Student: What is the target here, and where does the binder sit? I have these two sequences.
Target: MSQLTKKAIMASFVRLVNKTPLDKITVKDIVEDCGVNRNTFYYYFQDIYALAEELFRVETGKSVAGEYTYDSWAEGFLRSARFAAENKEAVGHIYNSSCRAYLEAYLYEVTETFMKQYVEREAEGLDVTDGDKTFIVHFYKHALAGLIIEWLKSGMEDDPENITQKLQVFFASSLRAALEKAARPGES
Starting nanobody: QVQLVESGGGLVQAGGSLRLSCAASGFTIEGYDGDWYRQAPGKEREWVAAITYDGSSTWYADSVKGRFTISRDNAKNTVYLQMNSLKPEDTAVYYCNVEGGIFFNGGKDYWGQGTQVTVSA

Predicted structure:
């Protein structure tokens, strides 16, 4: 039962941070919301900030564990963007707290994982060095994560479908062109 | 064409063993926590076992602890339940559930259709 209890506490945190700034949430609020006692909370987490850290760690691990095609990643990204839009107040409260760094680290790690898989797939049939693949992954990771962060900071003014479509349009052809150029660097 | 399919159920004598499989198609289970549930006739569905997405931790209901083992093989896209020392009270339909991350998958989970396990006295 400990896994289900830990998940219930994390879900309660997400619900409450939609309603309340992170620094105003108490352990009492969480245990009352999800029907556990204080000792159960402290068995899993030292405080609310440790809870937030563990939530991002678990979610990062799950998000980077899978293999993605371009289409399956795009579908997952759209679901994540919808989740963020549906939890707009929670995103704002986290971003205005000491937990901002966890959110940003999550975005960078997920986008890096996707870009590694996508670059490997797109480079099939091209003679691109591992060094150049790594550089291209890092270049596009920063562009993707940075644009997502700007979208979050704007209050998600573009809807999830529009931001997803813009990212797809800009990255597909430019990435292929970069890989093709890198494949022949030593012949001139 | 996303689905989970359980297999390996059947009729077995008390004290026997069965291995249930839960195979995913149309998605990869590597980012998903795995669970087994069961529902006996006239009873509510009960949780049986859980495994983390990376296989690092497992949990069992008290009624099956020491007899059942949950495992996963991400390369085969499958979660397993090894059931040993089966008792008539283990008779139930067994269901597989996998649960993805909240952030990337939006909390998407999948359920199988169930496989019947019958343990004769």
């Amino acid at each position: 039962m400990s896994q289900l209890t830990k998940k219930a506490i994390m879900a309660s945190f997400v619900r409450l941070v939609n309603k309340t700034p992170l620094d105003k949430i108490t352990v009492k609020d969480i245990v009352e919301d999800c029907g556990v006692n204080r000792n159960t909370f402290y068995y899993y987490f030292q405080d609310i900030y440790a809870l937030a850290e563990e939530l991002f760690r678990v979610e990062t691990g799950k998000s980077v564990a899978g293999e993605y095609t371009y289409d399956s990643w795009a579908e997952g990204f759209l679901r994540s963007a919808r989740f963020a839009a549906e939890n707009k107040e929670a995103v704002g409260h986290i971003y205005n707290s000491s937990c901002r760094a966890y959110l940003e680290a999550y975005l960078y790690e997920v986008t890096e994982t996707f870009m590694k898989q996508y670059v490997e797939r797109e480079a099939e049939g091209l003679d691109v060095t591992d060094g150049d693949k790594t550089f291209i992954v890092h270049f596009y990771k920063h562009a993707l994560a940075g644009l997502i962060i700007e979208w979050l900071k704007s209050g998600m003014e573009d809807d999830p479908e529009n931001i997803t479509q813009k990212l797809q349009v800009f990255f597909a052809s430019s990435l292929r062109a970069a890989l093709e150029k890198a494949a022949r660097p030593g012949e001139s | 064409q996303v689905q989970l399919v359980e297999s390996g159920g059947g009729l077995v004598q008390a004290g026997g063993s069965l291995r249930l499989s839960c195979a995913a198609s149309g998605f990869t289970i590597e980012g998903y926590d795995g669970d087994w549930y069961r529902q006996a006739p006239g009873k509510e569905r009960e949780w049986v076992a859980a495994i983390t997405y990376d296989g690092s931790s497992t949990w069992y209901a008290d009624s099956v602890k020491g007899r059942f083992t949950i495992s996963r093989d991400n390369a085969k896209n499958t979660v397993y339940l090894q059931m040993n020392s089966l008792k008539p009270e283990d008779t139930a339909v067994y269901y597989c559930n996998v649960e993805g991350g909240i952030f990337f998958n939006g909390g998407k989970d999948y359920w199988g259709q169930g496989t019947q396990v019958t343990v004769s006295a």

Tutor: It is an HTH tetR-type domain-containing protein from Eubacteriales; TetR-family proteins are typically DNA-binding transcription regulators. Nothing here has been made or tested in a lab: structures and binding outcomes alike are computed. Numbering simply runs along each chain, not by an antibody scheme.

The site combines helix residues (Q3, L4, K7, L55, F56, E59, G61, K62, S63, A65, F83, Y106) with loop residues (M1, S2, G66, E67, Y68). It offers a greasy, aromatic patch, two lysines and a stretch of exposed loop backbone.

Student: And how does the starting nanobody use it?

Tutor: In the model, F103 in CDR3 is the hub, touching target L55, F56, E59, F83 and Y106, while its backbone hydrogen-bonds to E59 and S80. Beside it, I102 contacts E59 and F83, and F104 contacts Y68, W73, G76 and V110. Binder D33 (CDR1) forms salt bridges with target K7 and K62, and E99 (CDR3) forms another with K7. E30 contacts A65, Y53 (CDR2) covers G61, K62 and A65, W59 lies on Q3, and framework W47 on L4.

Student: Take the mutant with F104L and N105H, both in CDR3. Does it lose affinity for the target?

Tutor: No, affinity is predicted to be about the same, so the starting design stays the running best. F104 touches Y68, W73, G76 and V110; L104 touches only S63 and G76, keeping the backbone hydrogen bond to S80. N105 and H105 both make only slight contact. D33 gains contact with K7, which may help offset the smaller side chain at 104.

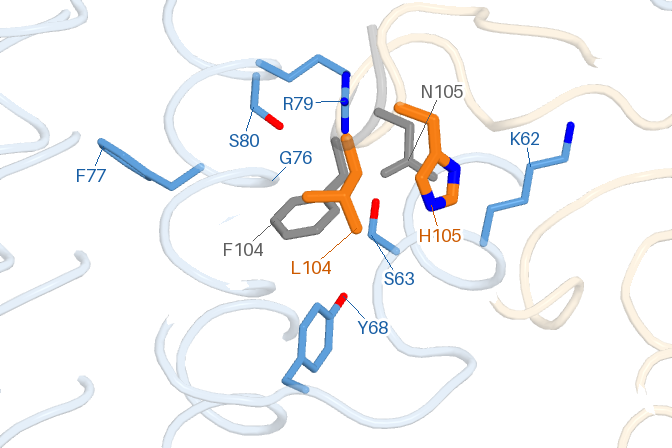
F104L and N105H near target S63, Y68, G76 and S80, with old side chains gray, new ones orange and target residues blue. Only one of the repeated predictions is pictured each time, with dashes for its possible hydrogen bonds; some don't hold up in repeat predictions, and the text doesn't count them.

Student: Next, F103L with N105R. Is this mutant a stronger binder than the running best?

Tutor: No, it is predicted to be weaker, and the running best stands. L103 keeps F56, E59, Y106 and both backbone hydrogen bonds, but loses L55 and F83. R105 gains hydrogen bonds to Y68 and to the backbone of K62, and E30 reaches G66, yet I102 loses its contact with E59. Plausibly, leucine fills the aromatic patch less well than phenylalanine, though the pair can't be separated.

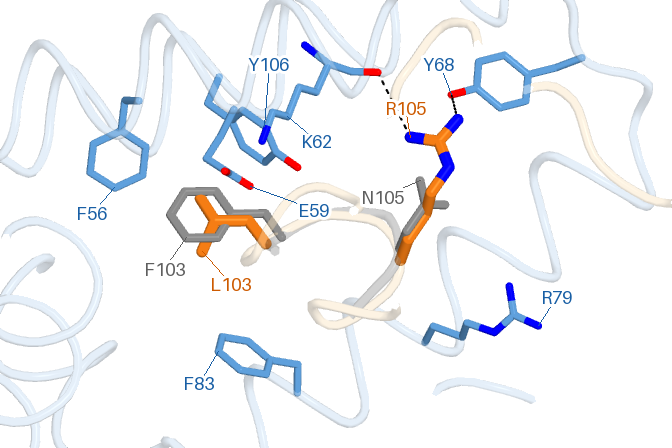
F103L and N105R near target F56, E59, K62, Y68 and Y106.

Student: What about G31L in CDR1 together with F103E? Is that mutant worth pursuing for binding?

Tutor: No, it is predicted to bind far worse, so neither replacement is kept. G31 only grazes K62 and A65, whereas F103 is the hub. The model can't place this mutant reliably, so its new contacts can't be read. A negative charge likely suits a greasy patch that also contains E59 poorly, but G31L may contribute too.

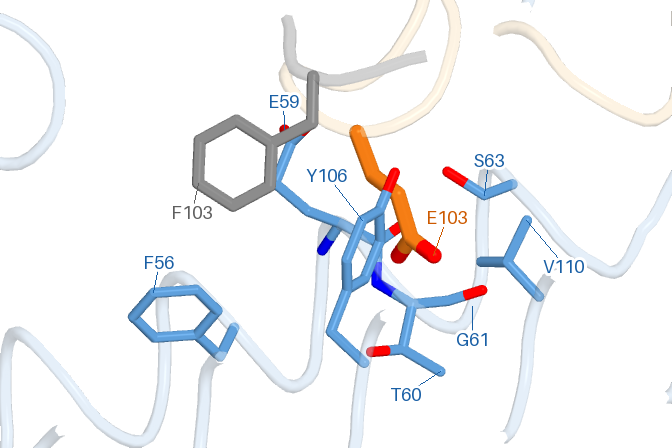
F103E laid onto the earlier design's pose, near target F56, E59, S63 and Y106.

Student: Now T52N in CDR2 with F103Y, which at least keeps the ring. Does it make the association less stable?

Tutor: Yes, the association is predicted to be much less stable, and the running best is unchanged. Y103 still meets F83 and Y106 and adds V110, but loses L55, F56, E59 and both backbone hydrogen bonds. F104 also loses G76. T52 had only a light touch on Q3, and N52 has no lasting contact. The added hydroxyl may be unwelcome in the greasy patch, though T52N came along with it.

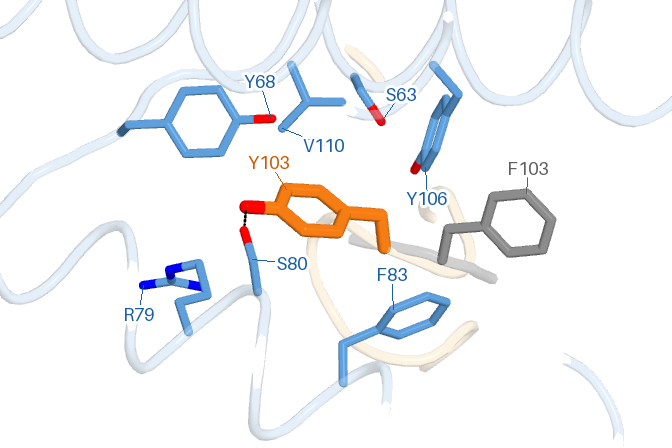
F103Y near target S80, F83, Y106 and V110.

Student: Then two neighbours at once: I102E and F103S. Does this mutant lose affinity?

Tutor: Yes, a large loss of affinity is predicted, and the running best stays. I102 contributes contacts with E59 and F83 plus a backbone hydrogen bond to E59; F103 supplies the hub. With both replaced, no trustworthy placement emerges. Two greasy side chains have become one charged and one small polar one, and E102 would bring negative charge near E59. Which matters more is unresolved.

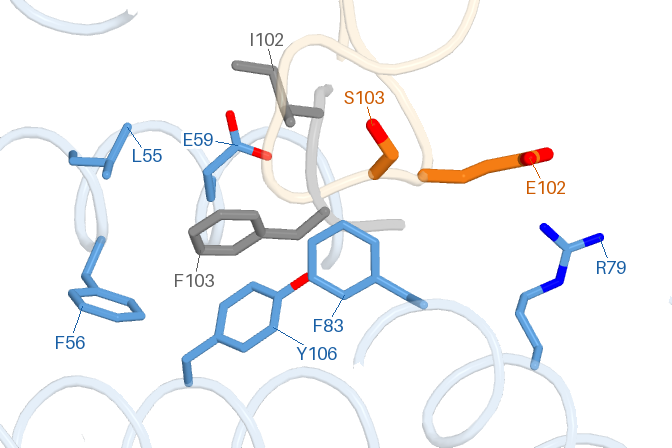
I102E and F103S near target L55, F56, E59, F83 and Y106.

Student: F103L returns, now with D33Y in CDR1. Is this a stronger binder than the running best?

Tutor: No, it is predicted to be far weaker, so the running best holds. D33 hydrogen-bonds to Q3 and pairs with K7 and K62; tyrosine has no negative charge to offer those lysines. The mutant's pose is too uncertain to read. F103L beside N105R has a milder predicted loss, which hints that D33Y adds to the damage, but doesn't prove it.

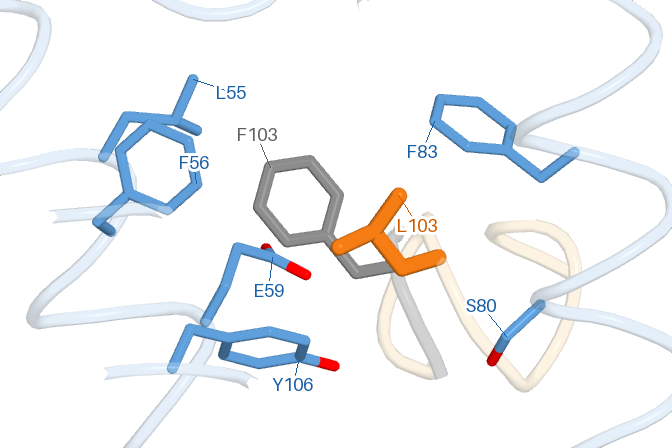
F103L laid onto the earlier design's pose, near target L55, F56, E59, F83 and Y106.

Student: How about E99Y with F103V, both in CDR3? Is that mutant worth pursuing?

Tutor: Not for binding: it is predicted to be far worse, and neither replacement is carried forward. E99 forms a salt bridge with K7, which an uncharged tyrosine can't replace. V103 is much smaller than phenylalanine and has no ring for the aromatic patch. Either change could hurt, and the model gives no dependable pose to tell them apart.

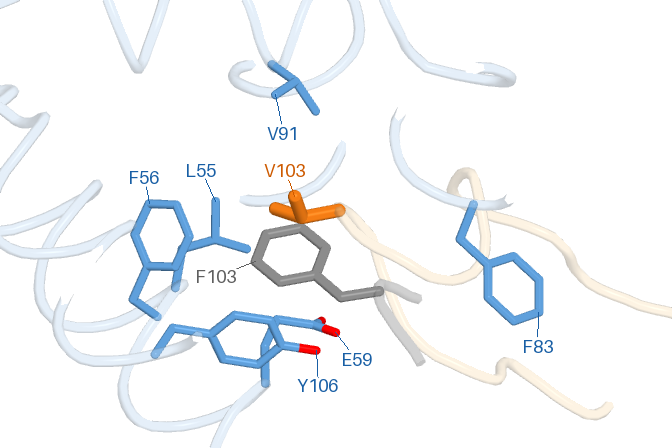
F103V near target L55, F56, E59, F83 and Y106.

Student: Back to the pair at 104 and 105, this time F104R and N105Y. Does it make the association less stable?

Tutor: No, the association is predicted to become more stable, and this mutant is the new running best. F104 gives up Y68's neighbours W73, G76 and V110, along with its backbone hydrogen bond to S80. In exchange, the R104 side chain hydrogen-bonds to the backbone of S63 and E67 and touches S63 and Y68. Y105 makes only light contact with K62 and R79, and E30 gains G66. A long, polar side chain probably suits this exposed loop, though N105Y may have a share.

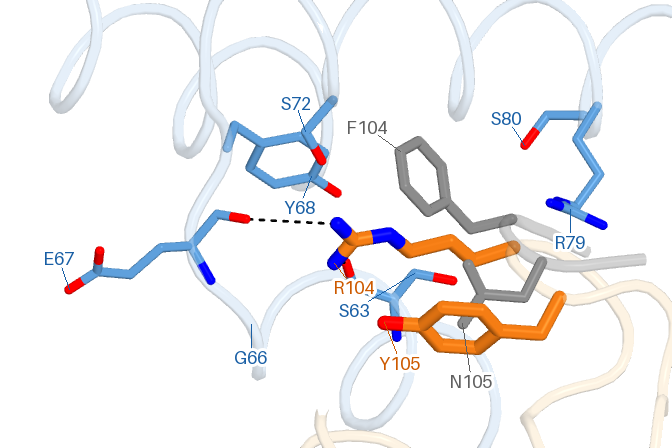
F104R and N105Y near target S63, G66, E67, Y68 and R79.

Student: So R104 and Y105 carry forward. On that design, does G101K with F103H lose affinity?

Tutor: Yes, a large loss of affinity is predicted, and the running best remains. G101 only brushes E59 and K62, while F103 still fills its place among F56, E59, F83 and Y106. The new contacts can't be modelled with confidence. Histidine keeps a ring but is more polar, a likely drawback in this patch; K101 also brings positive charge near K62.

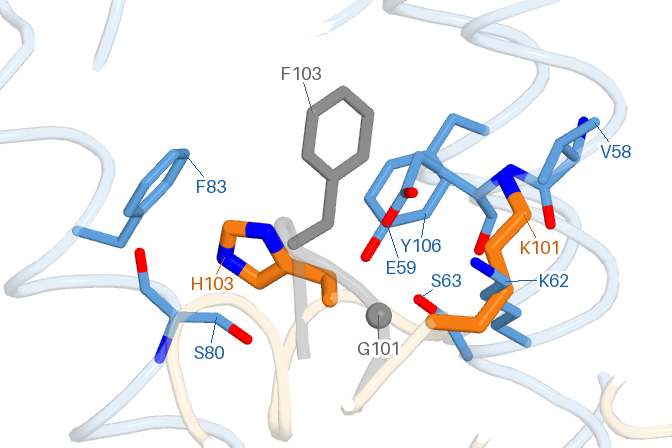
G101K and F103H laid onto the earlier design's pose, near target E59, K62, F83 and Y106.

Student: What if position 104 goes back to phenylalanine, as R104F with Y105G? Is that stronger than the running best?

Tutor: No, it is predicted to be far weaker, so R104 and Y105 stay. F104 now meets S80, F83, Y106 and V110, but R104's hydrogen bonds to the backbone of S63 and E67 disappear. G105 has no lasting contact, E30 loses G66 and Y53 loses A65, while D33 gains K7. Losing the polar grip on the loop is a likely cost, with glycine's part unknown.

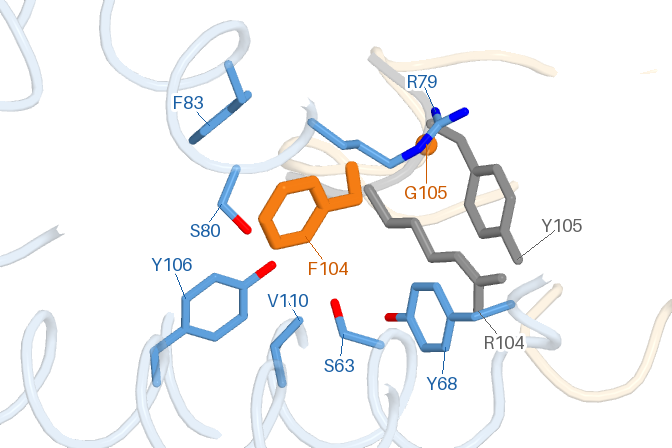
R104F and Y105G near target S63, Y68, S80, F83 and Y106.

Student: Consider E30N in CDR1 with I102T in CDR3. Is this mutant worth pursuing for binding?

Tutor: Yes, it is predicted to bind better, and it becomes the running best. E30 touches A65 and G66; the N30 side chain hydrogen-bonds to the backbone of A65 and keeps touching that residue. T102 retains the backbone hydrogen bond to E59 and contact with F83, losing only its packing against E59. R104 gains a hydrogen bond to the backbone of G66. Neutral, polar asparagine seems to suit the loop, but the gain belongs to the pair.

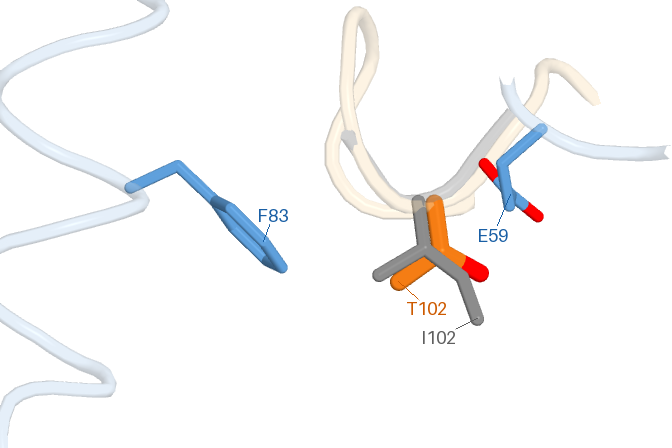
I102T near target E59 and F83.

Student: With N30 and T102 in place, G31F and D35G come next, both in CDR1. Do they make the association less stable?

Tutor: Yes, the association is predicted to be much less stable, and the running best stays. The contacts don't explain this well: G31 only skims K62, A65 and G66, and D35 only skims L4. One possibility is that bulky F31 crowds a tight spot, but the mutant has no reliable pose to confirm it.

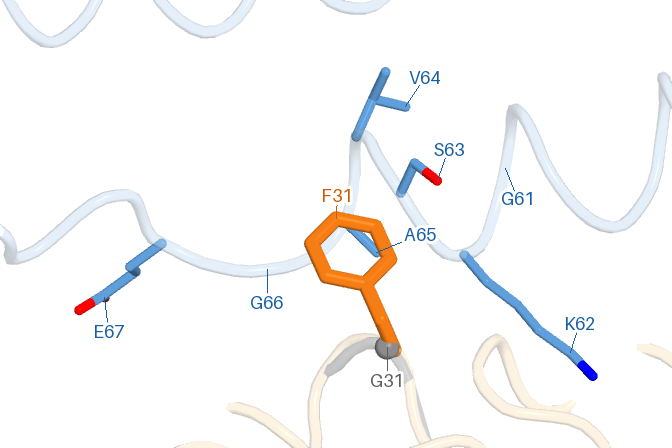
G31F laid onto the earlier design's pose, near target K62, A65 and G66.

Student: Next, Y53N in CDR2 with Y105N. Does this mutant lose affinity?

Tutor: Yes, a large loss is predicted, and both tyrosines stay. Y53 spreads across G61, K62 and A65, while Y105 makes only light contact with K62 and G66. Asparagine is smaller and lacks the ring, so losing Y53's broad surface is the likelier problem. The new pose is unclear and the two changes aren't separated.

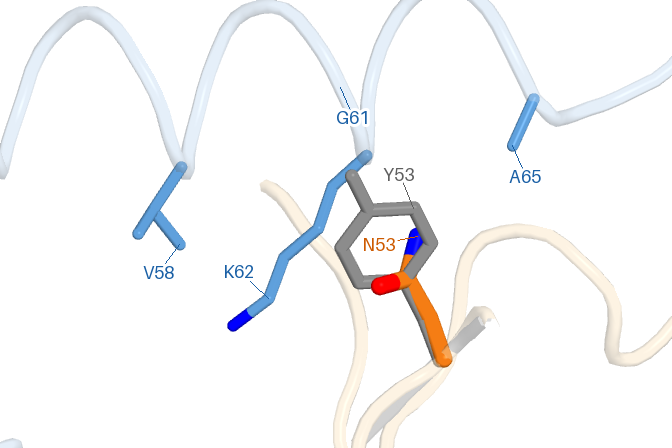
Y53N laid onto the earlier design's pose, near target G61, K62 and A65.

Student: Now N30D with F103I. Is it a stronger binder than the running best?

Tutor: No, it is predicted to be far weaker, so the running best holds. N30 has its hydrogen bond to the backbone of A65, and F103 its contacts with L55, F56, E59, F83 and Y106. Isoleucine is greasy but not aromatic, which may be insufficient here. D30's effect can't be isolated, nor its contacts read.

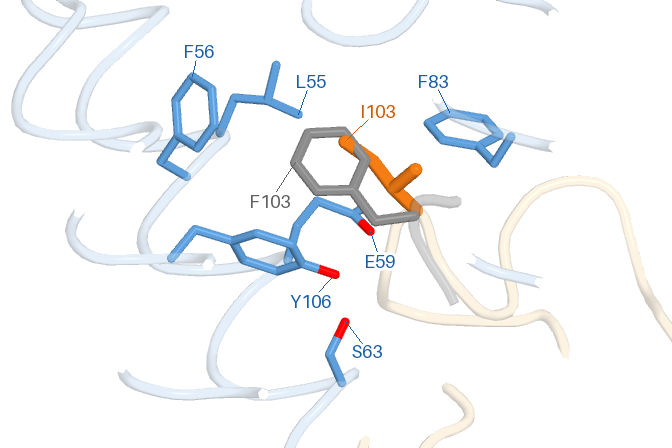
F103I laid onto the earlier design's pose, near target L55, F56, E59, F83 and Y106.

Student: And T52L with Y53D, side by side in CDR2? Is that worth pursuing?

Tutor: No, it is predicted to bind far worse, and neither replacement is kept. T52 only grazes Q3, but Y53 covers G61, K62 and A65. Aspartate could in principle attract K62, yet it lacks tyrosine's size and ring, which probably counts for more. T52L may contribute, and the pose is again unreliable.

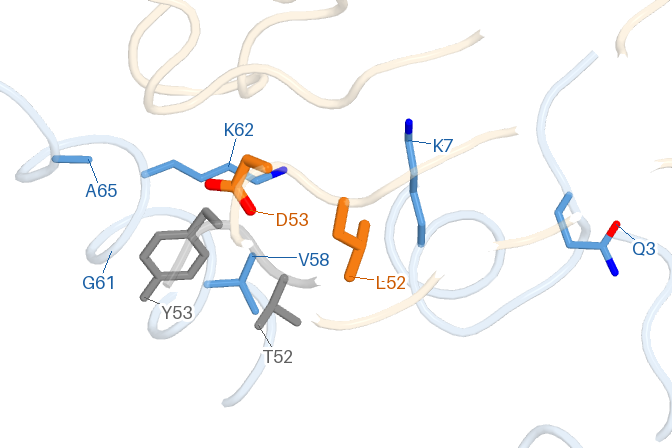
T52L and Y53D near target Q3, G61, K62 and A65.

Student: Which design comes out best overall?

Tutor: The one carrying E30N, I102T, F104R and N105Y, predicted to bind better than the starting nanobody.
Final design: QVQLVESGGGLVQAGGSLRLSCAASGFTINGYDGDWYRQAPGKEREWVAAITYDGSSTWYADSVKGRFTISRDNAKNTVYLQMNSLKPEDTAVYYCNVEGGTFRYGGKDYWGQGTQVTVSA

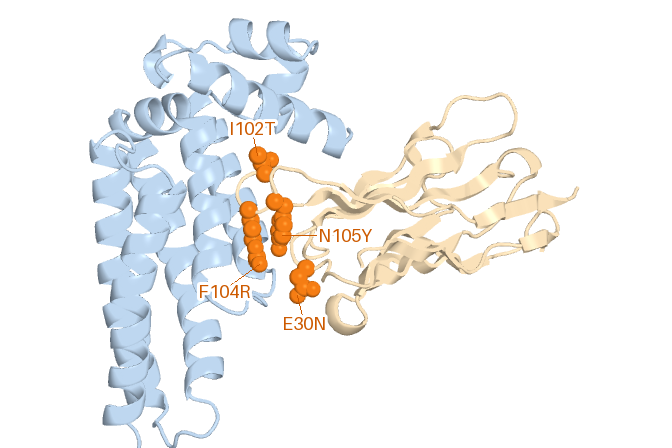
The whole final complex, target pale blue and binder pale orange, with side chains that differ from the start as orange spheres.

Student: So what does this target want from a binder?

Tutor: The predictions favor these choices:

At 103, keep phenylalanine for the patch around L55, F56, F83 and Y106. Leucine, valine, isoleucine, tyrosine, histidine, serine and glutamate all fare worse, though always alongside another change.

At 104, favor a long, polar side chain such as arginine, which can hydrogen-bond to the loop backbone at S63, G66 and E67. Phenylalanine and leucine come out level in the starting design, and a return to phenylalanine, paired with Y105G, loses heavily.

At 30, asparagine looks suited to the backbone of A65. At 102, threonine is compatible with improvement, but glutamate is best avoided near E59. Both lessons come from paired changes.

At 33 and 99, keep acids facing K7 and K62. At 53, keep tyrosine's broad ring over G61, K62 and A65. Swaps at these three positions all lose, but never alone.

Be wary of bulk at 31, where leucine and phenylalanine both appear in losing pairs. W47 and W59 contact L4 and Q3, but no replacement tests them.